# Antibody substitutions against a putative pterin-4-alpha-carbinolamine dehydratase

The antibody Fv studied here covers a largely helical surface of a putative bacterial pterin-4-alpha-carbinolamine dehydratase, along with an adjoining loop. All structures and binding effects below are model predictions, not experimental measurements.

Target: MLKIWSKKQVERKKLTSEEIEHGLGEVTGWESQDDHLKKKFTFSDFAESLAFINKIGDISEASDHHPDITFGWGYAEIAITTHDKGGITAKDFELAGKIDSITAD

Starting Fv: VH: QVQLVQSGAEVKKPGSSVKVSCKASGYFLIFLRINWVRQAPGQGLEYLGIILFYYGFANYNEKFKGRVTITADKSTSTAYMELSSLRSEDTAVYYCARFNFSINPTPEDDDVWGQGTMVTVSS VL: DVVMTQSPLSLPVTLGQPASISCRSSQSFLRSYGSNYLYWFQQRPGQSPRRLIYQVSNRASGVPDRFSGSGSGTDFTLKISRVEAEDVGVYYCMQAAHGPITFGQGTKLEIK

The predicted pose of the binder on its target:
């Protein structure tokens, strides 16, 4: 029997430790901790932090994949996982890459 | 291990466009990010942009935004960089590259560079 | 964009003598990102660039131990303890801590 996997199923497959290590080599500043991709961003003030997380909001809605965000004066902490898969998937790495492409202005 | 093989040299007239291909082979293509870098004769390296290969999401160095388009075709495992409105100062070798940013890379898991594609813009 | 400034741009060196190349960034790498995404590349005449140093100070596979990298914050240095003829080429620093990736102007190392 031939199985045909959808793009979404491939993208949302829980990754092995080896696959996660490979993916971490394709991005900068992200680490794997507690089944999440995590990165902290810093800024000059609160207004810059707020602008940044609003851009993440736009990207997340467009991607239909959402991070956990903690932010405050001069910082944003981003954590990405695929909850229904119990770990990190390729979708989490896609979102990490899009977040990294955000420019501050 | 990822390998990157680029299309051959091109000679173009000013005002035209060029499209350079970069065929990727290996596994984990779903994570692959392809960077584009150019080097004019006798000059330094200049970053053009990046594509998240599998998803087709591209981000550009702002200097080139508006003239460069980076795309990918998953069915052929090939990324493309197209530069429009060519001028003589666009004469350069164009590279595609995969950079390994792992904090603890294995000895075999270094950066991968394509062989380069010479684009000559002349009348 | 982060500006990477190398000095010197031209570096004539006598065989067997040390060489030092400076790379300064317009922004610090150590703060929000925790890691030092500062790299050195070597480009020999007629070749593609190759990675020499990753993460400021780690030699890539196959790189002789006469090459070393150091630095933090905004100031980084590549040193060659004893220059050999095969070291002729152009050396670039590269940062990947902040998008987009940017390179230094290059330092041409020559044997005088």
């Amino acid at each position: 029997m031939l199985k045909i996997w959808s793009k979404k199923q491939v993208e949302r497959k829980k990754l092995t430790s080896e696959e996660i290590e490979h993916g971490l080599g394709e991005v900068t500043g992200w680490e794997s901790q507690d089944d999440h991709l995590k990165k902290k961003f810093t800024f000059s003030d609160f207004a810059e932090s707020l602008a940044f997380i609003n851009k993440i909001g736009d990207i997340s809605e467009a991607s239909d994949h959402h991070p956990d965000i903690t932010f405050g004066w001069g910082y944003a902490e981003i954590a990405i996982t695929t909850h229904d898969k119990g770990g990190i998937t390729a979708k989490d790495f896609e979102l990490a890459g899009k977040i990294d492409s955000i420019t501050a202005d | 291990q990822v390998q990157l093989v680029q299309s051959g040299a091109e000679v173009k007239k000013p005002g035209s466009s060029v499209k350079v291909s970069c065929k990727a082979s290996g596994y984990f293509l779903i994570f692959l990010r392809i960077n584009w870098v150019r080097q004019a004769p006798g000059q330094g390296l200049e970053y053009l942009g990046i594509i998240l290969f599998y998803y087709g999401f591209a981000n550009y160095n702002e200097k080139f935004k508006g003239r460069v388009t980076i795309t990918a075709d998953k069915s052929t495992s090939t990324a493309y960089m197209e530069l429009s409105s060519l001028r003589s100062e666009d004469t350069a070798v164009y590279y595609c590259a995969r950079f390994n940013f792992s904090i603890n890379p294995t000895p075999e898991d270094d950066d991968v560079w394509g062989q380069g594609t010479m684009v000559t813009v002349s009348s | 964009d982060v500006v990477m400034t190398q000095s010197p741009l031209s570096l004539p060196v006598t065989l067997g003598q040390p060489a030092s190349i400076s790379c300064r960034s317009s922004q610090s790498f150590l703060r929000s990102y925790g890691s030092n995404y500062l790299y050195w590349f070597q480009q020999r005449p007629g070749q593609s660039p190759r990675r020499l140093i990753y993460q400021v100070s780690n030699r890539a596979s196959g790189v002789p131990d006469r090459f070393s990298g150091s630095g933090s914050g905004t100031d980084f240095t590549l040193k060659i303890s004893r220059v050999e003829a095969e070291d002729v080429g152009v050396y670039y620093c590269m940062q990947a801590a902040h998008g987009p990736i940017t390179f230094g102007q290059g330092t041409k190392l020559e044997i005088k």

Numbering is sequential along each chain. Binder residues carry VH or VL, and unprefixed residues belong to the target. Each step alters the template, meaning the best design so far.

## VH F57Y

Problem: What does adding a hydroxyl to this CDR-H2 ring do?

Solution: Computed binding goes down sharply. The phenylalanine rests against K98, but the variant cannot be placed reliably, leaving the cause unclear. The template stays.

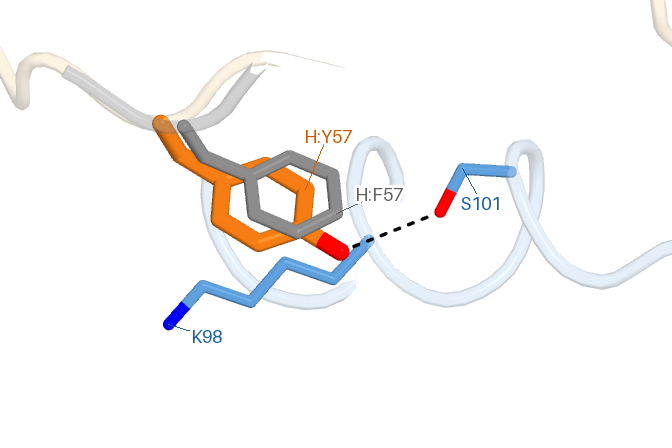
VH F57Y, with the old side chain gray, the new one orange, and target K98 and S101 blue. Throughout, dashed lines are the polar contacts of just the one model drawn; the text counts only contacts that most of the models share.

## VH R98H / VL S32W

Problem: How does histidine in CDR-H3 fare alongside tryptophan in CDR-L1?

Solution: The pair is predicted to be harmful and is dropped. VH R98 forms a salt bridge with E26, while VL S32 grazes K40 and T42. Shorter, mostly neutral histidine probably forfeits the bridge, but the pose is uncertain and either substitution could be responsible.

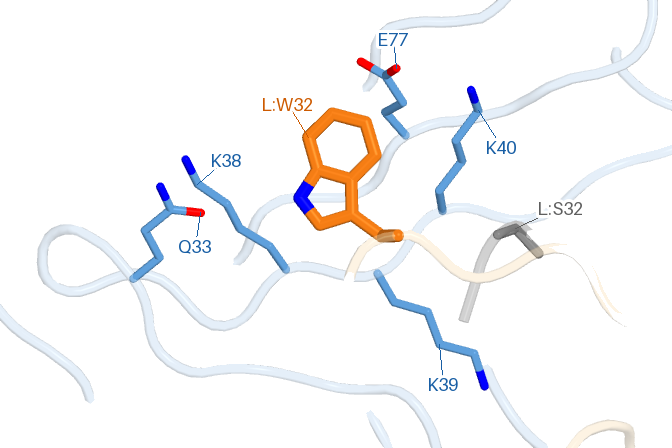
VL S32W near target K38, K39 and K40, with the old binder overlaid on the new pose.

## VH R33T

Problem: What follows when threonine replaces this CDR-H1 arginine?

Solution: Computed binding goes down, so arginine stays. It hydrogen-bonds to the backbones of E26 and F93, a reach threonine probably lacks, although no dependable pose confirms this.

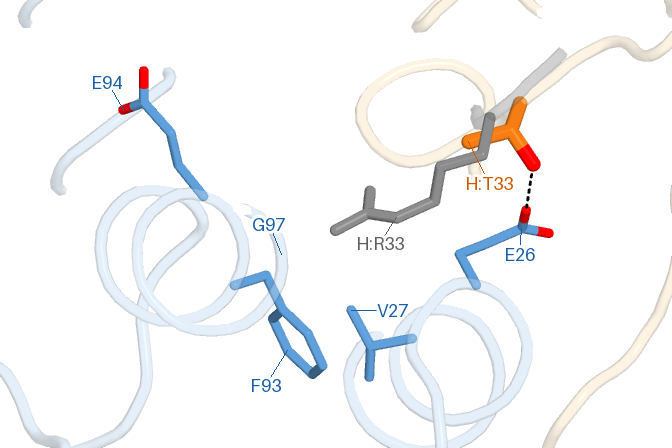
VH R33T beside target E26, V27 and F93.

## VH F28Y

Problem: How does a hydroxyl on this CDR-H1 ring affect the design?

Solution: It is predicted to be harmless but brings no gain, and is not kept. Either ring lies against E19 and H22, although VH I30 loses touch with V10.

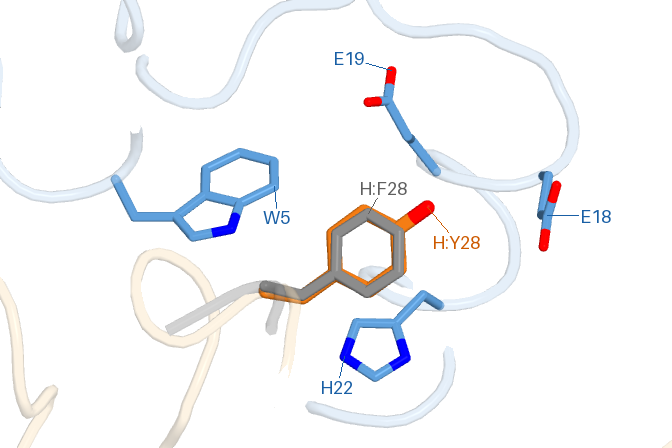
VH F28Y beside target E19 and H22.

## VH F57Y / VL G99F

Problem: What happens with tyrosine in CDR-H2 and phenylalanine in CDR-L3?

Solution: Computed binding goes up sharply, and this becomes the template. VH Y57 still meets K98, while VL F99 reaches S101, where glycine had no lasting contact. VH F31 also gains contact with E26, and VH N59 bonds to the S101 backbone. Since VH F57Y alone fares badly, the gain likely comes from the new VL ring covering more surface.

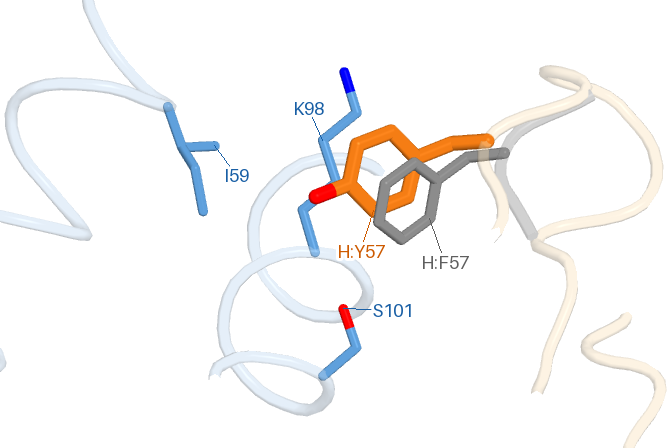
VH F57Y near target I59, K98 and S101.

## VH Y54F

Problem: What does removing this CDR-H2 hydroxyl do?

Solution: The substitution is predicted to be harmful and is discarded. The ring shifts from E11 to K7 and V10, and VH L52 loses contact with E94. The hydroxyl may help seat the ring beside acidic E11.

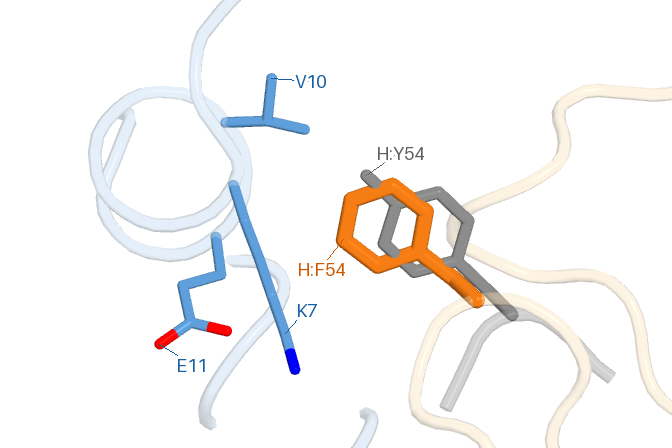
VH Y54F among target K7, V10 and E11.

## VL A96N/F99Y

Problem: How do two more polar side chains fare in CDR-L3?

Solution: Computed binding goes down steeply, and neither is kept. VL N96 hydrogen-bonds to T28, which alanine only brushes, and VL Y99 retains the contact with S101. Elsewhere, packing on G97 and E31 is lost. Burying polar groups may be costly, but the contacts do not explain so large a drop.

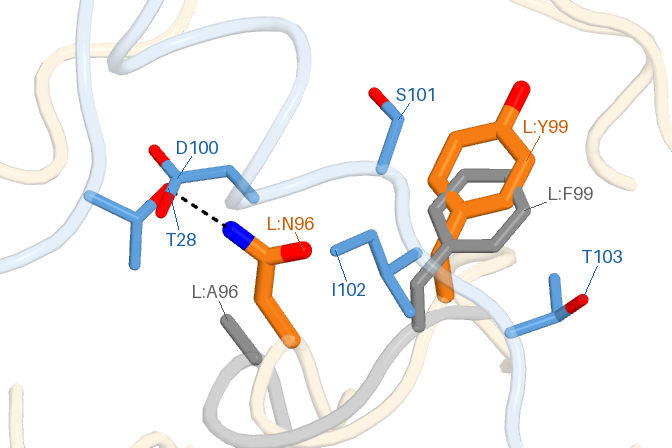
VL A96N/F99Y with target T28 and S101.

## VH R98K/I103A

Problem: What comes of placing lysine and alanine in CDR-H3?

Solution: Together they are predicted to be harmful, so the template stands. Lysine keeps the E26 salt bridge but loses arginine's packing there and its bond to the G25 backbone. Alanine gives up isoleucine's contact with G29. Either loss could matter.

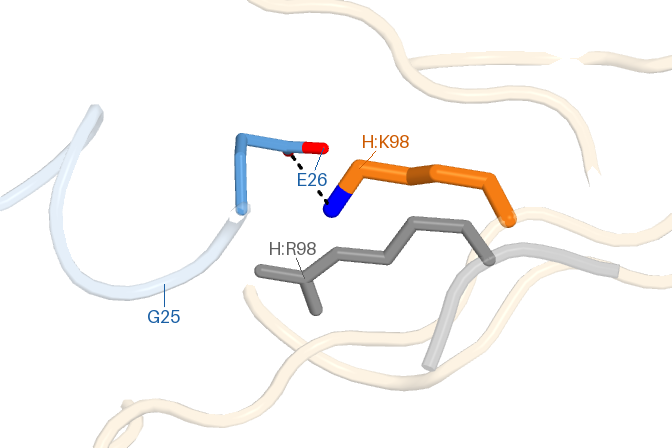
VH R98K beside target G25 and E26.

## VL Y37F

Problem: What does removing this CDR-L1 hydroxyl do?

Solution: Computed binding goes up, and the substitution joins the template. The ring still covers T28 and G29, without tyrosine's bond to the G29 backbone, and VH N59 gains a hydrogen bond to S101. Perhaps the hydroxyl's bond does not repay the cost of leaving water.

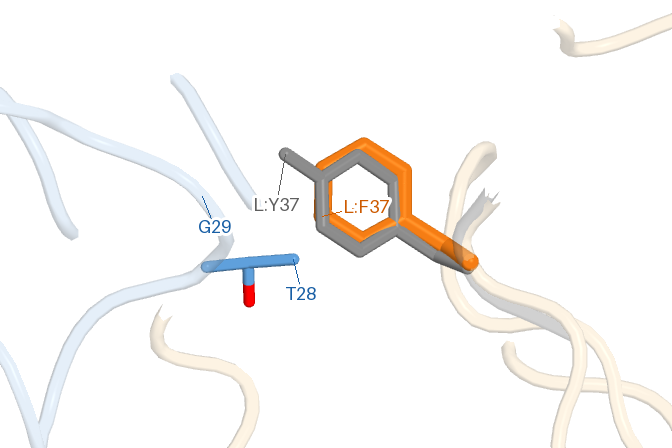
VL Y37F beside target T28 and G29.

## VH R33N

Problem: How does asparagine compare with arginine in CDR-H1?

Solution: It is predicted to be very harmful and is rejected. Backbone bonding with E26 survives, but arginine's packing on E26 and V27, hydrogen bond to T28 and salt bridge with D100 all vanish. Length and charge both appear to count.

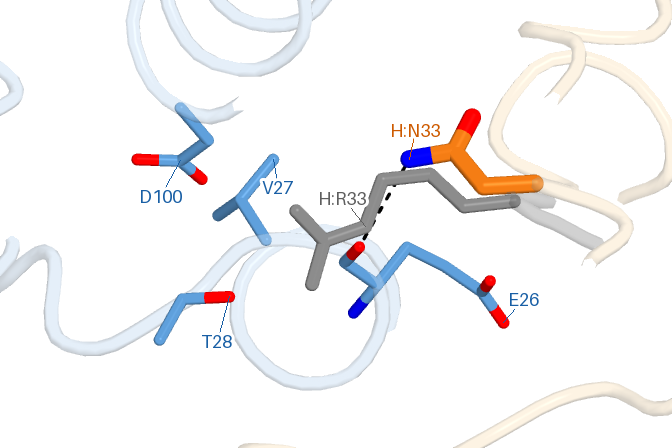
VH R33N with target E26, V27, T28 and D100.

## VL S32T

Problem: What does an extra methyl group do here in CDR-L1?

Solution: Computed binding holds level, and serine stays. Threonine bonds to the backbone of K40, a residue serine only skims, but this peripheral contact seems to add little.

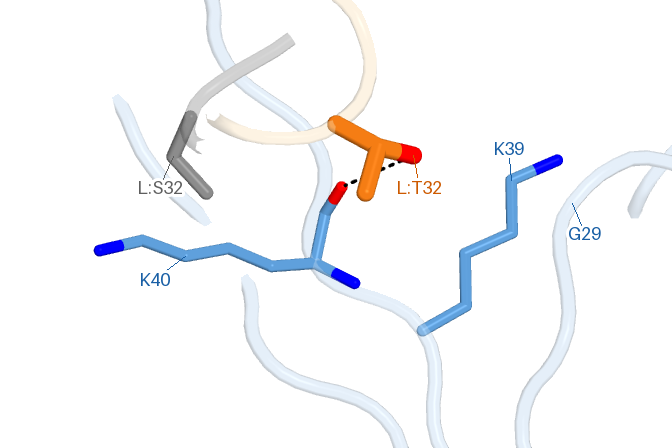
VL S32T near target K39 and K40, with the old binder overlaid on the new pose.

## VH F28Y/F101Y

Problem: What happens when rings in CDR-H1 and CDR-H3 both gain hydroxyls?

Solution: Computed binding goes down, and the pair is dropped. VH Y28 adds a hydrogen bond to E18. VH Y101 bonds backbone to backbone with G25 instead of G29, while VH R33 loses its contacts with V27, T28 and D100. Suspicion falls on VH F101Y, because VH F28Y alone is neutral, albeit on an earlier template.

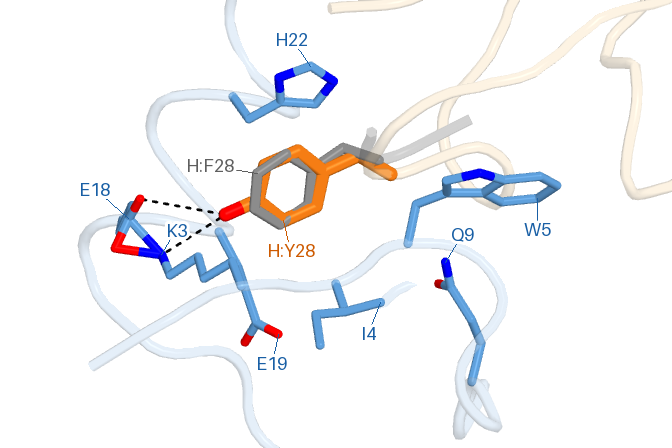
VH F28Y near target E18, E19 and H22.

## VH Y55W

Problem: How does a larger ring fare at this CDR-H2 position?

Solution: Tryptophan is predicted to be helpful and enters the template. It keeps tyrosine's contacts with E11 and E94 and adds A90 and K91. Broader coverage of the helix plausibly outweighs a lost hydrogen bond between VH N59 and S101.

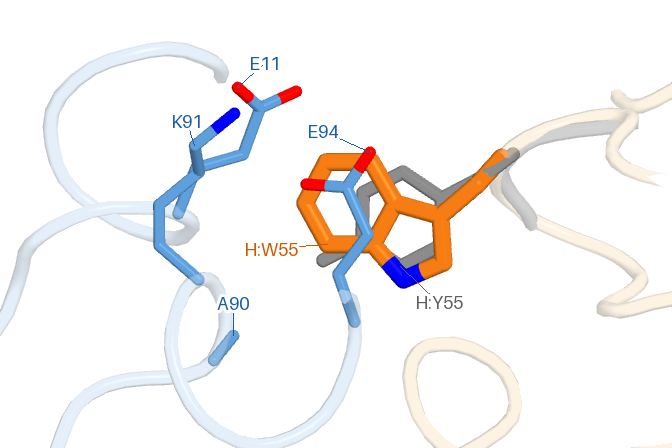
VH Y55W among target E11, A90, K91 and E94.

## VL L30I

Problem: What follows from moving the branch point of this CDR-L1 side chain?

Solution: Computed binding is essentially unchanged, so the template stays. Leucine has no persistent contact and isoleucine merely brushes T42, suggesting little is at stake.

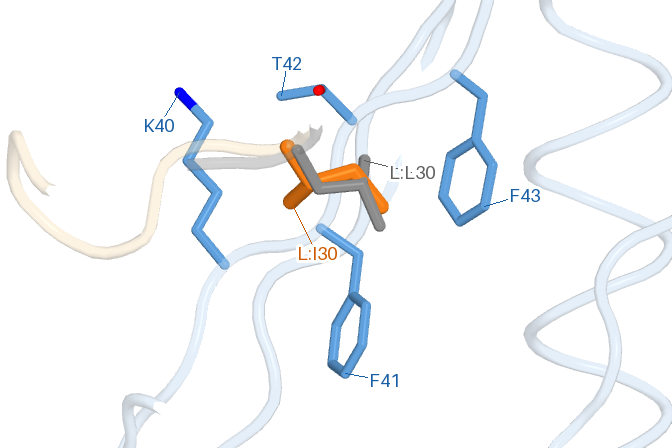
VL L30I near target K40 and T42.

## VH R33S/L52I

Problem: How does serine in CDR-H1 combine with isoleucine in CDR-H2?

Solution: Computed binding goes down sharply, and both are discarded. In the template, VH R33 engages E26, V27, T28 and D100, while VH L52 lies against G97 and K98. The variant has no trustworthy pose. Earlier steps implicate the missing arginine, though isoleucine may contribute.

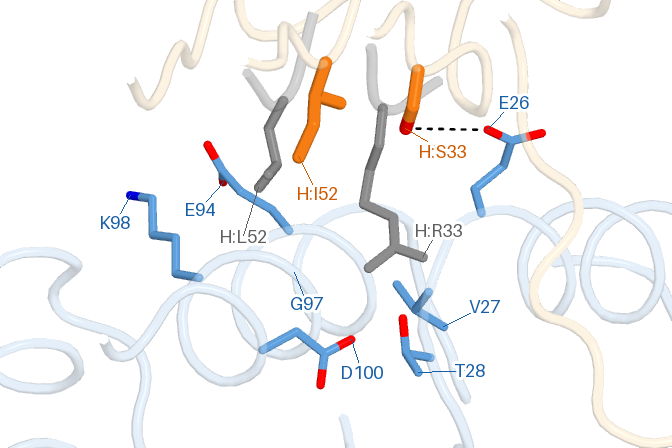
VH R33S/L52I with target E26, T28, G97, K98 and D100.

## VH N59Y / VL A96G

Problem: What results from enlarging a CDR-H2 residue while trimming one in CDR-L3?

Solution: The pair is predicted to be harmless, without benefit, and is not adopted. Tyrosine still touches S101 but trades asparagine's bond to its backbone for packing on K98, possibly an even exchange. Glycine, like alanine, hardly reaches T28.

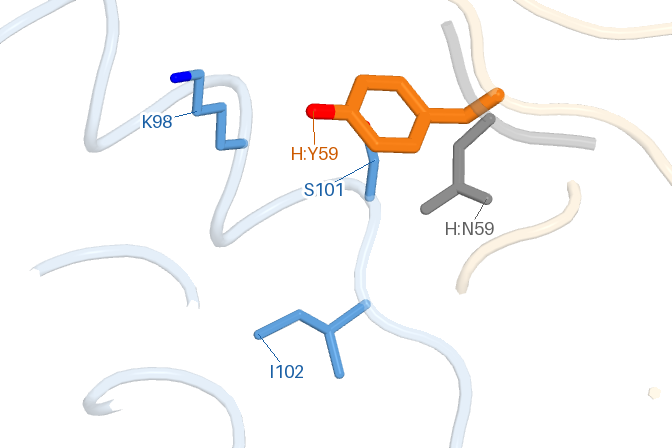
VH N59Y beside target K98 and S101.

## VH Y57W/N104K

Problem: What do tryptophan in CDR-H2 and lysine in CDR-H3 do together?

Solution: Computed binding stays about the same, and the template is retained. Tryptophan adds S101 to the existing K98 contact, while neither residue at VH 104 steadily engages the target.

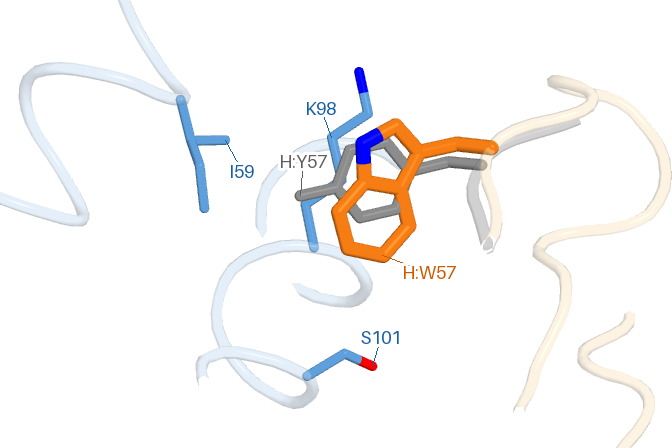
VH Y57W near target I59, K98 and S101.

## What this target wants from a binder

The best design carries VH Y55W/F57Y and VL Y37F/G99F, with computed binding far above that of the start.

Final Fv: VH: QVQLVQSGAEVKKPGSSVKVSCKASGYFLIFLRINWVRQAPGQGLEYLGIILFYWGYANYNEKFKGRVTITADKSTSTAYMELSSLRSEDTAVYYCARFNFSINPTPEDDDVWGQGTMVTVSS VL: DVVMTQSPLSLPVTLGQPASISCRSSQSFLRSYGSNFLYWFQQRPGQSPRRLIYQVSNRASGVPDRFSGSGSGTDFTLKISRVEAEDVGVYYCMQAAHFPITFGQGTKLEIK

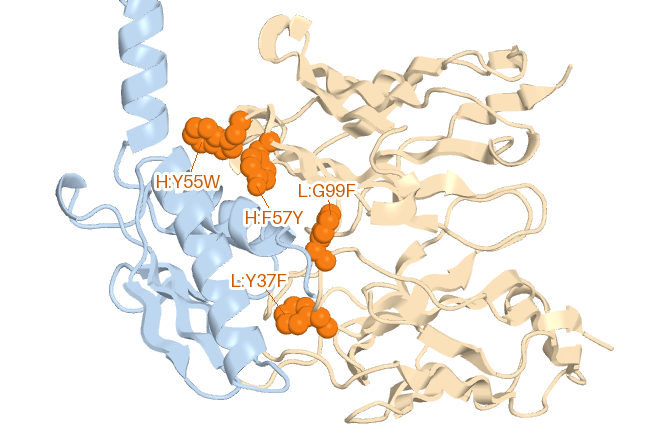
The whole final complex, with the target pale blue, the binder pale orange and side chains that differ from the start as orange spheres.

The predictions favor two arginines around E26: VH R33, which also reaches T28 and D100, and VH R98, which combines a salt bridge with a bond to the G25 backbone. Every variant replacing either fares worse, although VH R98 is never changed alone.

Around them, the predictions favor broad aromatic packing: VH F31 against the helices bearing H22 and F93, tryptophan at VH 55 across A90, K91 and E94, and tyrosine at VH 54 beside E11. Phenylalanine is preferred at VL 37, over T28 and G29, and at VL 99, against S101.

They argue against shortening the arginines, removing the VH Y54 hydroxyl, or introducing VH F57Y without VL G99F. Hydroxyls on VH F101 and VL F99 are also suspect, though only from paired substitutions. An added hydrogen bond does not by itself ensure stronger computed binding.